Side-chain changes in a nanobody directed at Sm-like protein LSM36B

The target, Sm-like protein LSM36B, has the sequence: MSGVGEKASGTTKTPADFLKSIRGKPVVVKLNSGVDYRGILTCLDGYMNIAMEQTEEYVNGQLKNTYGDAFVRGNNVLYISTTKGTLSDGA

The starting binder, a nanobody (VHH) of 117 residues, has the sequence: EVQLVESGGGLVQPGGSLTLSCAASGFTDNDIDMAWYRQAPGKKRELVAFITYGGSTAYMDSVKGRFTISRDNAKNSVYLQMNSLRAEDTAVYYCAAVPQDSIKRSWGQGTLVTVSS

Predicted structure:
Amino acid sequence: MSGVGEKASGTTKTPADFLKSIRGKPVVVKLNSGVDYRGILTCLDGYMNIAMEQTEEYVNGQLKNTYGDAFVRGNNVLYISTTKGTLSDGA
Amino acid sequence: EVQLVESGGGLVQPGGSLTLSCAASGFTDNDIDMAWYRQAPGKKRELVAFITYGGSTAYMDSVKGRFTISRDNAKNSVYLQMNSLRAEDTAVYYCAAVPQDSIKRSWGQGTLVTVSS
């Protein structure tokens, strides 16, 4: 029997699959409030509840606080982005 | 004032099991998310697992399948069932809690787990 079904679905990723692929990497978490948290994503669930380390809080581009270990509830998250190796988001 | 009290740490053989408990008090709401962290000698503190008020859980990869986080909302308590313990699990384990609308954690005093033959 052919594997056509598995090939057709093999490249599709859910948002949760993407988030798991960035575990352990630098991220920027933008909240609905407009606040940014930059840090290392350590753990997350399927509802975008996020644990981070080395976390810095930015408001209007200004560093306001450093928290170290932080937890962000998923209902407050607008998006999560990563830094690219050839073009950083801060450029 | 917020207090987190861990218990259940001790000396255990490799392959053994241990249950950690953490009782939380002093929160104005019961809508808190809770977590276990650990810090091994000479290493920085790392997240082990978290559990949201609604019961959603996540684990670090090295403990997945061996550790289970759970909570009892009536008691404001979180538990960590640790099975198949290894020497690398030796650490001080800290309970952490985050109240509603906060990113700042409250921390317990820690409980020592030693896995040694």

Residues are numbered sequentially along each chain, not by an antibody scheme. The site considered here lies mostly on the target's strands, where aromatic Y37, Y67 and F71 and nonpolar C43, L44, A51, A70 and V72 mix with polar T42 and N49 and acidic D45 and E53. Target loops add R23, Y47, D69 and R73, and a helix adds N76.

All structures and outcomes described here are computed predictions, and none is a laboratory measurement. Each candidate is made from, and compared with, the template, meaning the best design so far. The first template is the starting nanobody, which has no reliable predicted placement on the target.

1. I103Y puts a large aromatic side chain in CDR3, replacing an isoleucine with no established partners. The candidate ranks lower than the template. Its placement is also uncertain, so no contact explains the result.

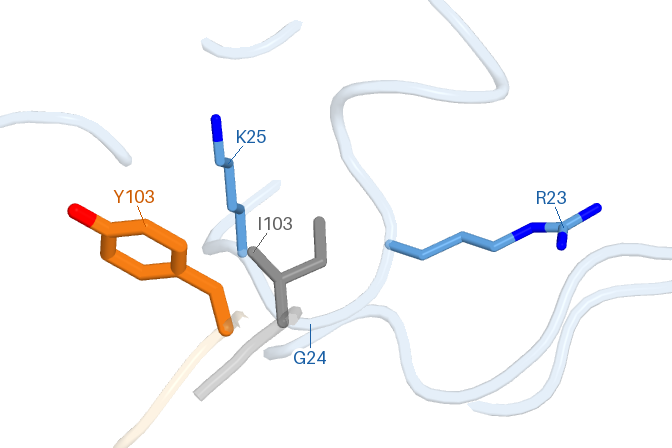
I103Y near target R23, G24 and K25, with the old binder laid onto the new pose, the old side chain gray, the new one orange and target residues blue. Dashes in these pictures mark polar contacts in a single prediction; the text counts only contacts that most of the models share.

2. F50N exchanges a CDR2 phenylalanine, whose contacts are undefined, for a small polar amide. The result is a predicted loss, with no dependable pose. Removing nonpolar surface may be the cost.

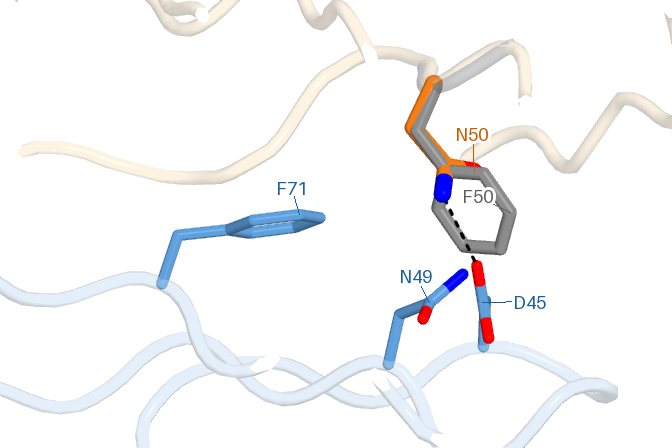
F50N near target D45, N49 and F71, with the old binder laid onto the new pose.

3. S102W replaces a CDR3 serine of unknown contacts with the bulkiest side chain. This candidate ranks lower, and its position on the target is too uncertain to suggest why.

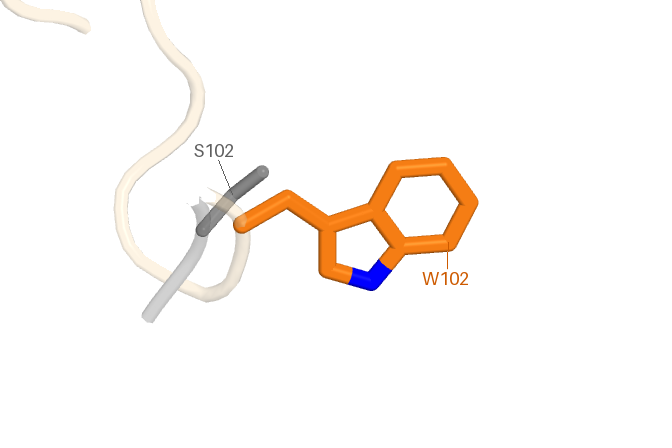
S102W, with no target residue near enough to be drawn.

4. F50I keeps the CDR2 position hydrophobic but removes the ring, which has no assigned partners. A predicted loss follows, and the complex remains unresolved. Hydrophobic character alone may not substitute for phenylalanine's size and shape.

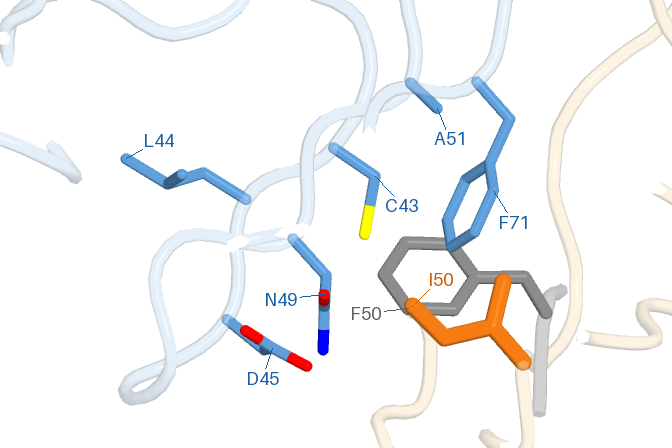
F50I among target C43, L44, D45, N49, A51 and F71.

5. S56L trades a CDR2 serine, its partners undetermined, for a larger nonpolar residue. The candidate ranks below the template and lacks a trustworthy pose. Either the added bulk or the missing hydroxyl could be responsible.

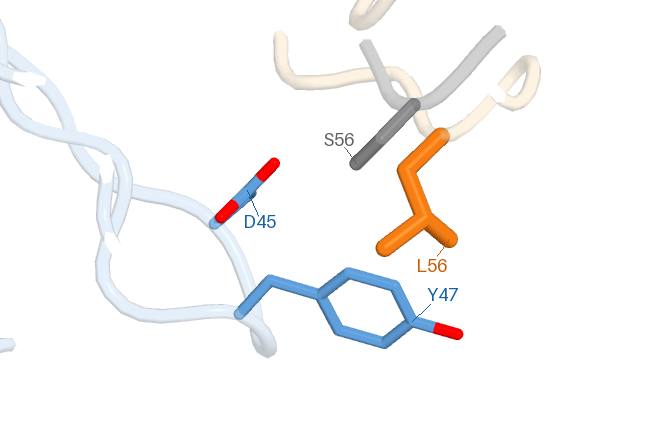
S56L beside target D45 and Y47.

6. S56I replaces the same serine with a hydrophobic side chain that branches next to the backbone. The outcome is a predicted loss. No contacts can be assigned, but moving the branch point apparently does not make such a residue suitable.

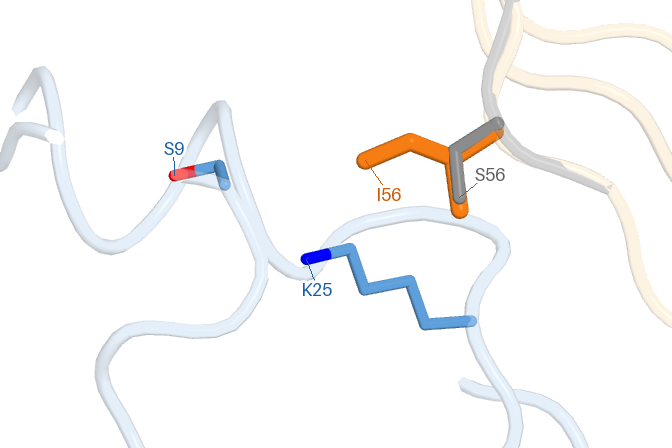
S56I near target S9 and K25, with the old binder laid onto the new pose.

7. I103M substitutes flexible, unbranched methionine for the CDR3 isoleucine, whose partners remain unknown. It ranks lower. The binder still has no settled placement, leaving the cause open.

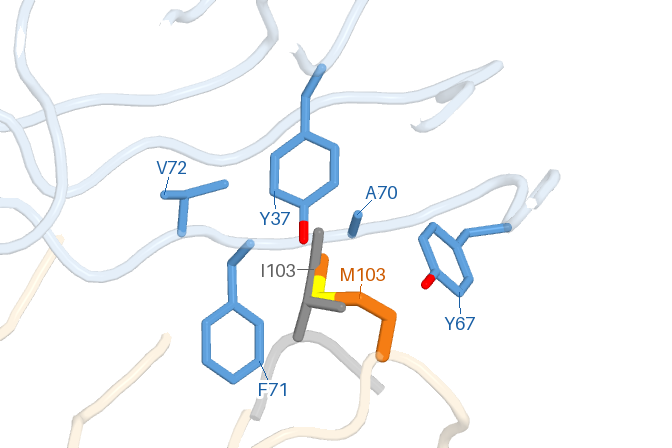
I103M among target Y37, Y67, A70, F71 and V72.

8. S56H gives CDR2 an imidazole ring, able to form hydrogen bonds, where the serine has no defined contacts. The change brings a predicted loss and no reliable pose. Polarity by itself seems insufficient to replace serine.

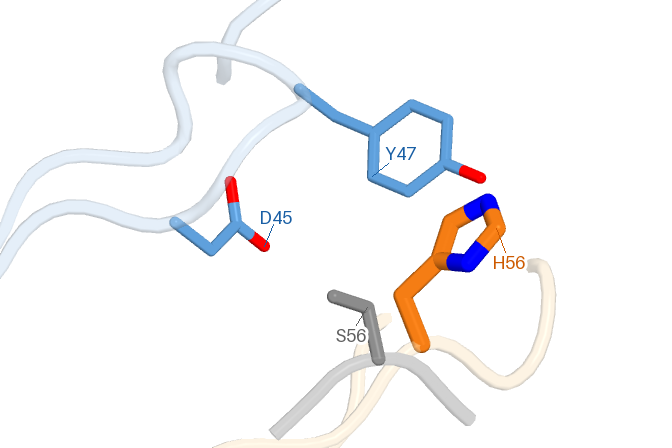
S56H beside target D45 and Y47.

9. I103A cuts the CDR3 isoleucine, still without assigned contacts, back to a methyl group. The candidate ranks lower and cannot be placed with confidence. Alanine may offer too little packing surface. The starting design remains the template.

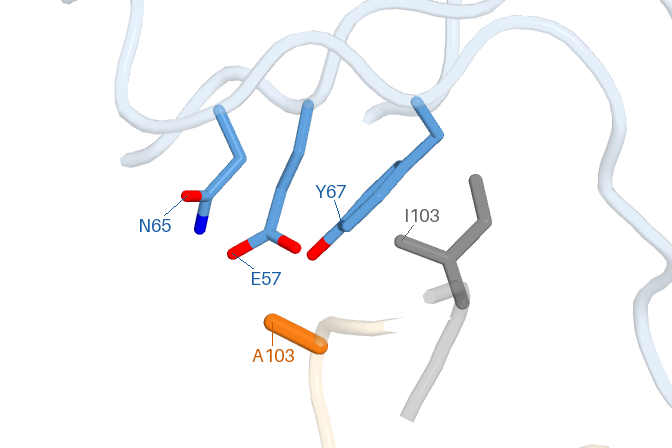
I103A near target E57, N65 and Y67, with the old binder laid onto the new pose.

10. I103V shortens that isoleucine by one carbon while keeping its branch next to the backbone. The candidate ranks higher and becomes the template. A confident pose emerges, in which binder V103 rests against target Y37, Y67, A70 and F71, and its backbone forms a hydrogen bond with that of F71. Valine favors the extended backbone suited to such pairing, and it plausibly fits a space that alanine underfills and larger residues crowd.

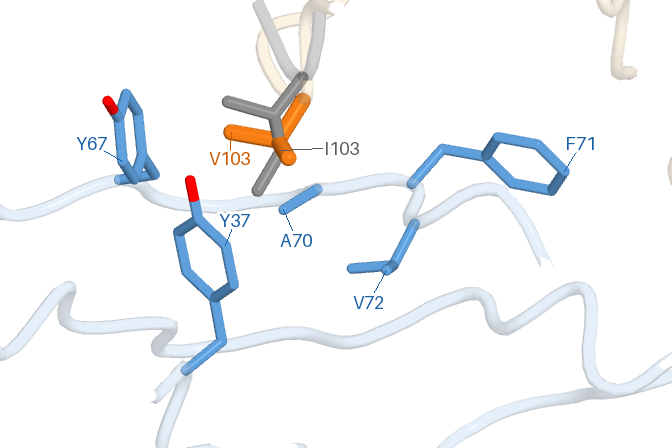
I103V among target Y37, Y67, A70, F71 and V72.

11. I32D introduces a negative charge in CDR1, where the isoleucine only grazes target R73. The predicted loss is large, and the pose is no longer reliable. So slight a contact hardly explains this; the isoleucine may instead support the binder's own loop, a role that aspartate would fill poorly.

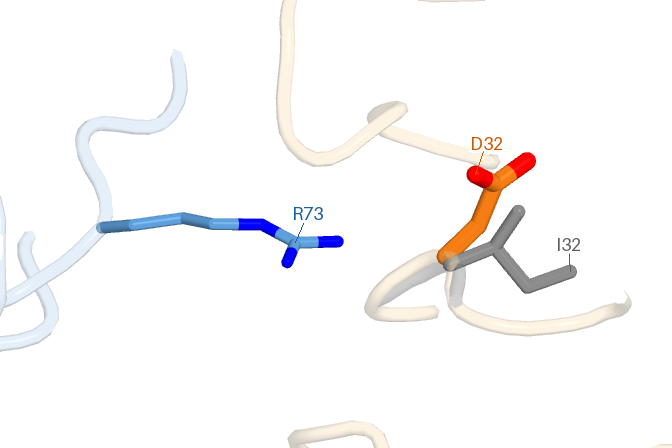
I32D near target R73, with the variant laid onto the earlier design's pose.

12. S56D places a carboxylate in CDR2, where the template's serine forms a hydrogen bond with target D45 and lies against target Y47. The candidate ranks far lower, and its placement becomes uncertain. Repulsion from D45 is a likely contributor. Taken with leucine, isoleucine and histidine, the result suggests a need for a small, neutral hydrogen-bond donor.

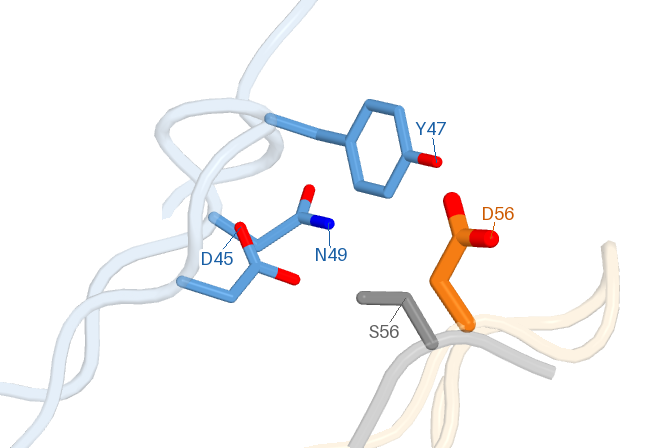
S56D beside target D45, Y47 and N49.

13. F50L puts leucine in place of the CDR2 ring that contacts target C43, L44, D45, N49, A51 and F71. A large predicted loss results, with no dependable pose. Since asparagine and isoleucine also rank lower, the broad, flat ring probably covers this strand surface in a way that smaller side chains cannot.

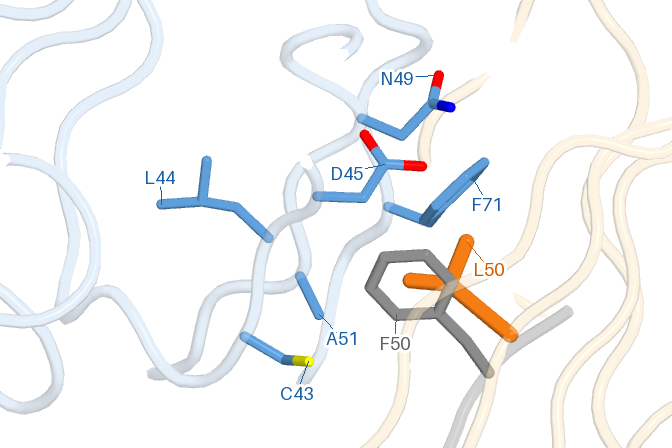
F50L among target C43, L44, D45, N49, A51 and F71.

14. A58M lengthens a CDR2 alanine that sits against target D45. The candidate ranks lower, and its contacts cannot be trusted. There may be room for little more than a methyl group at this point of the interface.

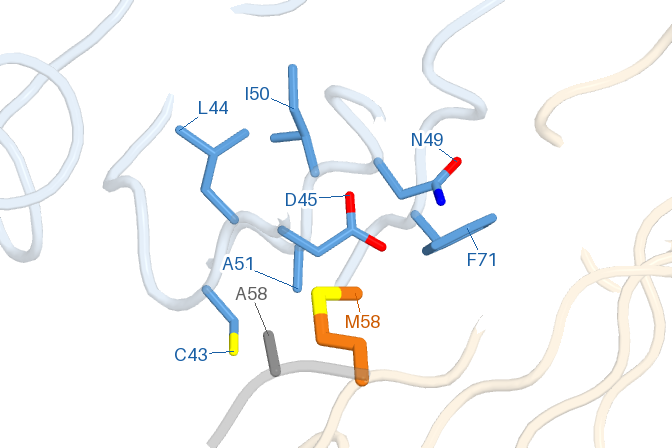
A58M with target C43, L44, D45, N49, I50, A51 and F71.

15. A58G removes the methyl group from the same alanine beside target D45. This is a predicted loss, again without a secure placement. Glycine gives up packing surface and loosens the backbone, so alanine may represent a balance between too much side chain and none.

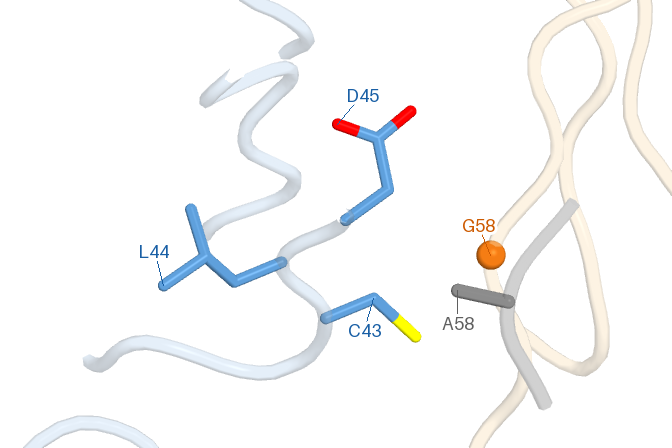
A58G beside target C43, L44 and D45.

16. Q100A shortens a CDR3 glutamine that makes only glancing contact with target R73. The change yields a predicted gain and joins I103V in the template. Binder A100 likewise just brushes R73, while the backbone hydrogen bond from binder D31 to that arginine disappears. These contacts do not explain the gain, though shedding a flexible, little-used side chain may help the loop settle.

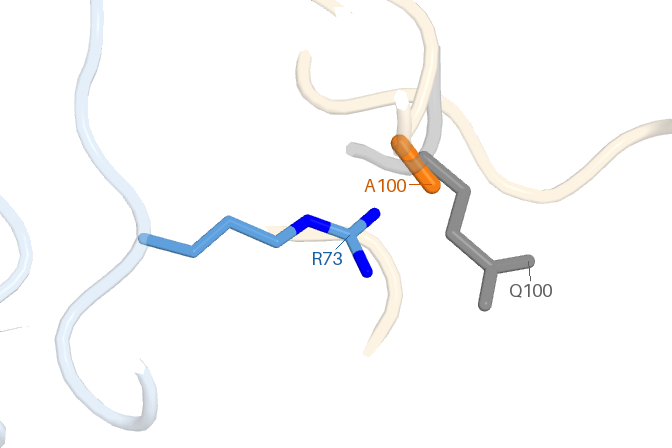
Q100A near target R73.

17. A58G is now made in the template carrying I103V+Q100A, where the alanine still meets target D45. The candidate ranks far lower and has no reliable pose. The methyl group, or the backbone restraint it brings, appears to matter in both backgrounds.

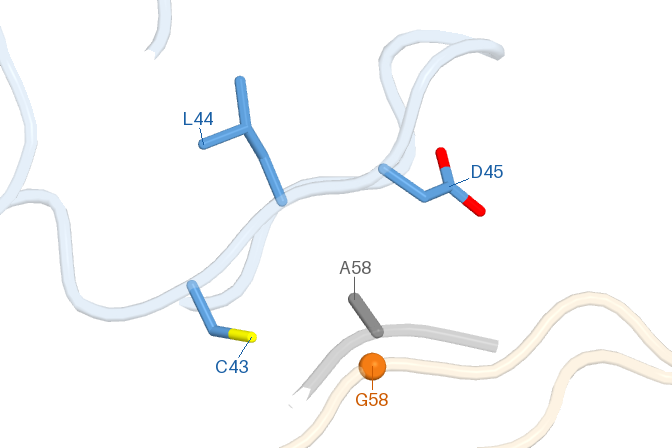
A58G with target C43, L44 and D45.

18. V103F installs an aromatic ring where the CDR3 valine touches target Y37, Y67, A70 and F71 and pairs with the F71 backbone. The predicted loss is large, and the placement becomes doubtful. Although the neighbors are largely aromatic, a ring probably crowds them and holds the backbones apart, consistent with the tyrosine result.

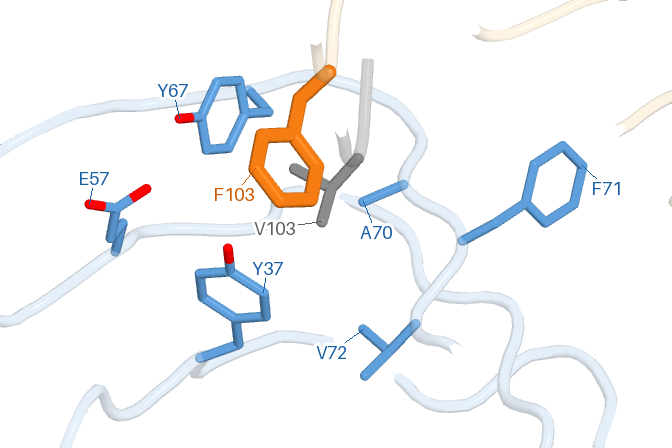
V103F among target Y37, E57, Y67, A70, F71 and V72.

19. R105L replaces a CDR3 arginine lying against target D69 and F71 with a shorter, uncharged residue. The candidate ranks far higher, and the change is kept. Binder L105 contacts target D69 and A70, binder V103 now also reaches target V72, and binder D31 regains its backbone hydrogen bond to target R73. The arginine shows no salt bridge with D69 in the preceding template, so leucine may sacrifice little while letting CDR3 sit closer to the strand.

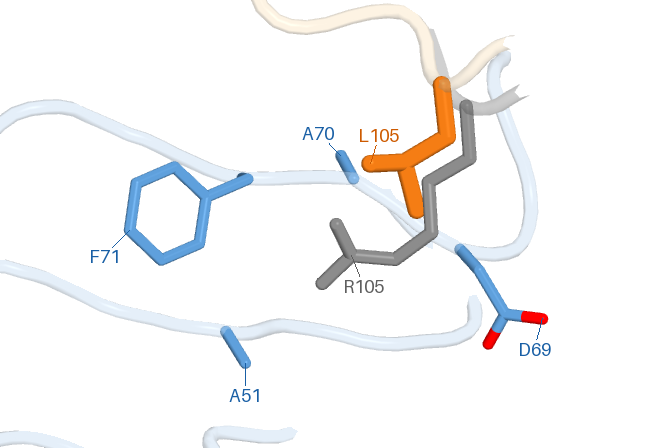
R105L among target A51, D69, A70 and F71.

The best design overall, I103V+Q100A+R105L, ranks far higher than the start and has a confidently predicted interface. Its sequence is: EVQLVESGGGLVQPGGSLTLSCAASGFTDNDIDMAWYRQAPGKKRELVAFITYGGSTAYMDSVKGRFTISRDNAKNSVYLQMNSLRAEDTAVYYCAAVPADSVKLSWGQGTLVTVSS

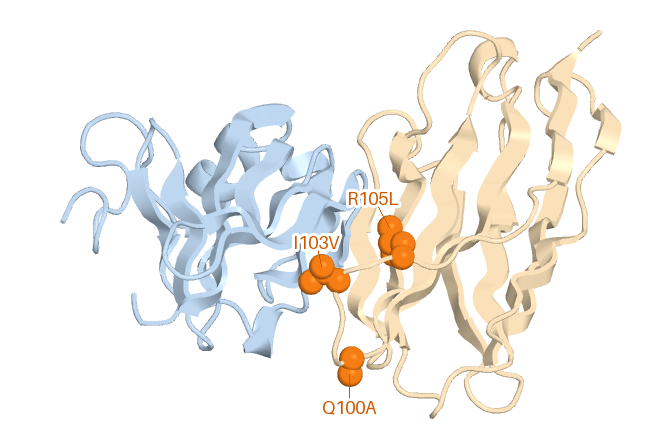
The whole final complex, with the target pale blue, the binder pale orange and side chains that differ from the start as orange spheres.

Against LSM36B, the predictions favor a binder that covers two adjoining patches around target F71. On one, CDR3 pairs with the F71 backbone, with a compact, branched valine at binder position 103 and leucine in preference to arginine at 105. Binder V98 and K104 add contacts with target F71 and Y67, respectively, and alanine is preferred to glutamine at the peripheral position 100. On the other patch, CDR2 does best with a broad aromatic ring at 50, a small hydroxyl at 56 to bond with target D45, and a methyl group at 58. Framework residues L47 and M60 of the binder extend this packing over target C43.

Complementary charges surround this core in the model. Binder D31 and D33 form salt bridges with target R73, binder K44 with target E53, binder R45 with target D69, and binder D61 with target R23, although binder K64 brings a like charge near R23. No candidate alters these residues, so their individual contributions to predicted binding are untested.

The predictions disfavor aromatic, long or very small side chains at binder position 103, loss of the ring at 50, bulk or negative charge at 56, methionine or glycine at 58, aspartate at 32 and tryptophan at 102. On this surface, they favor a close match of size and shape over added bulk, or over a charge that merely lies near its opposite.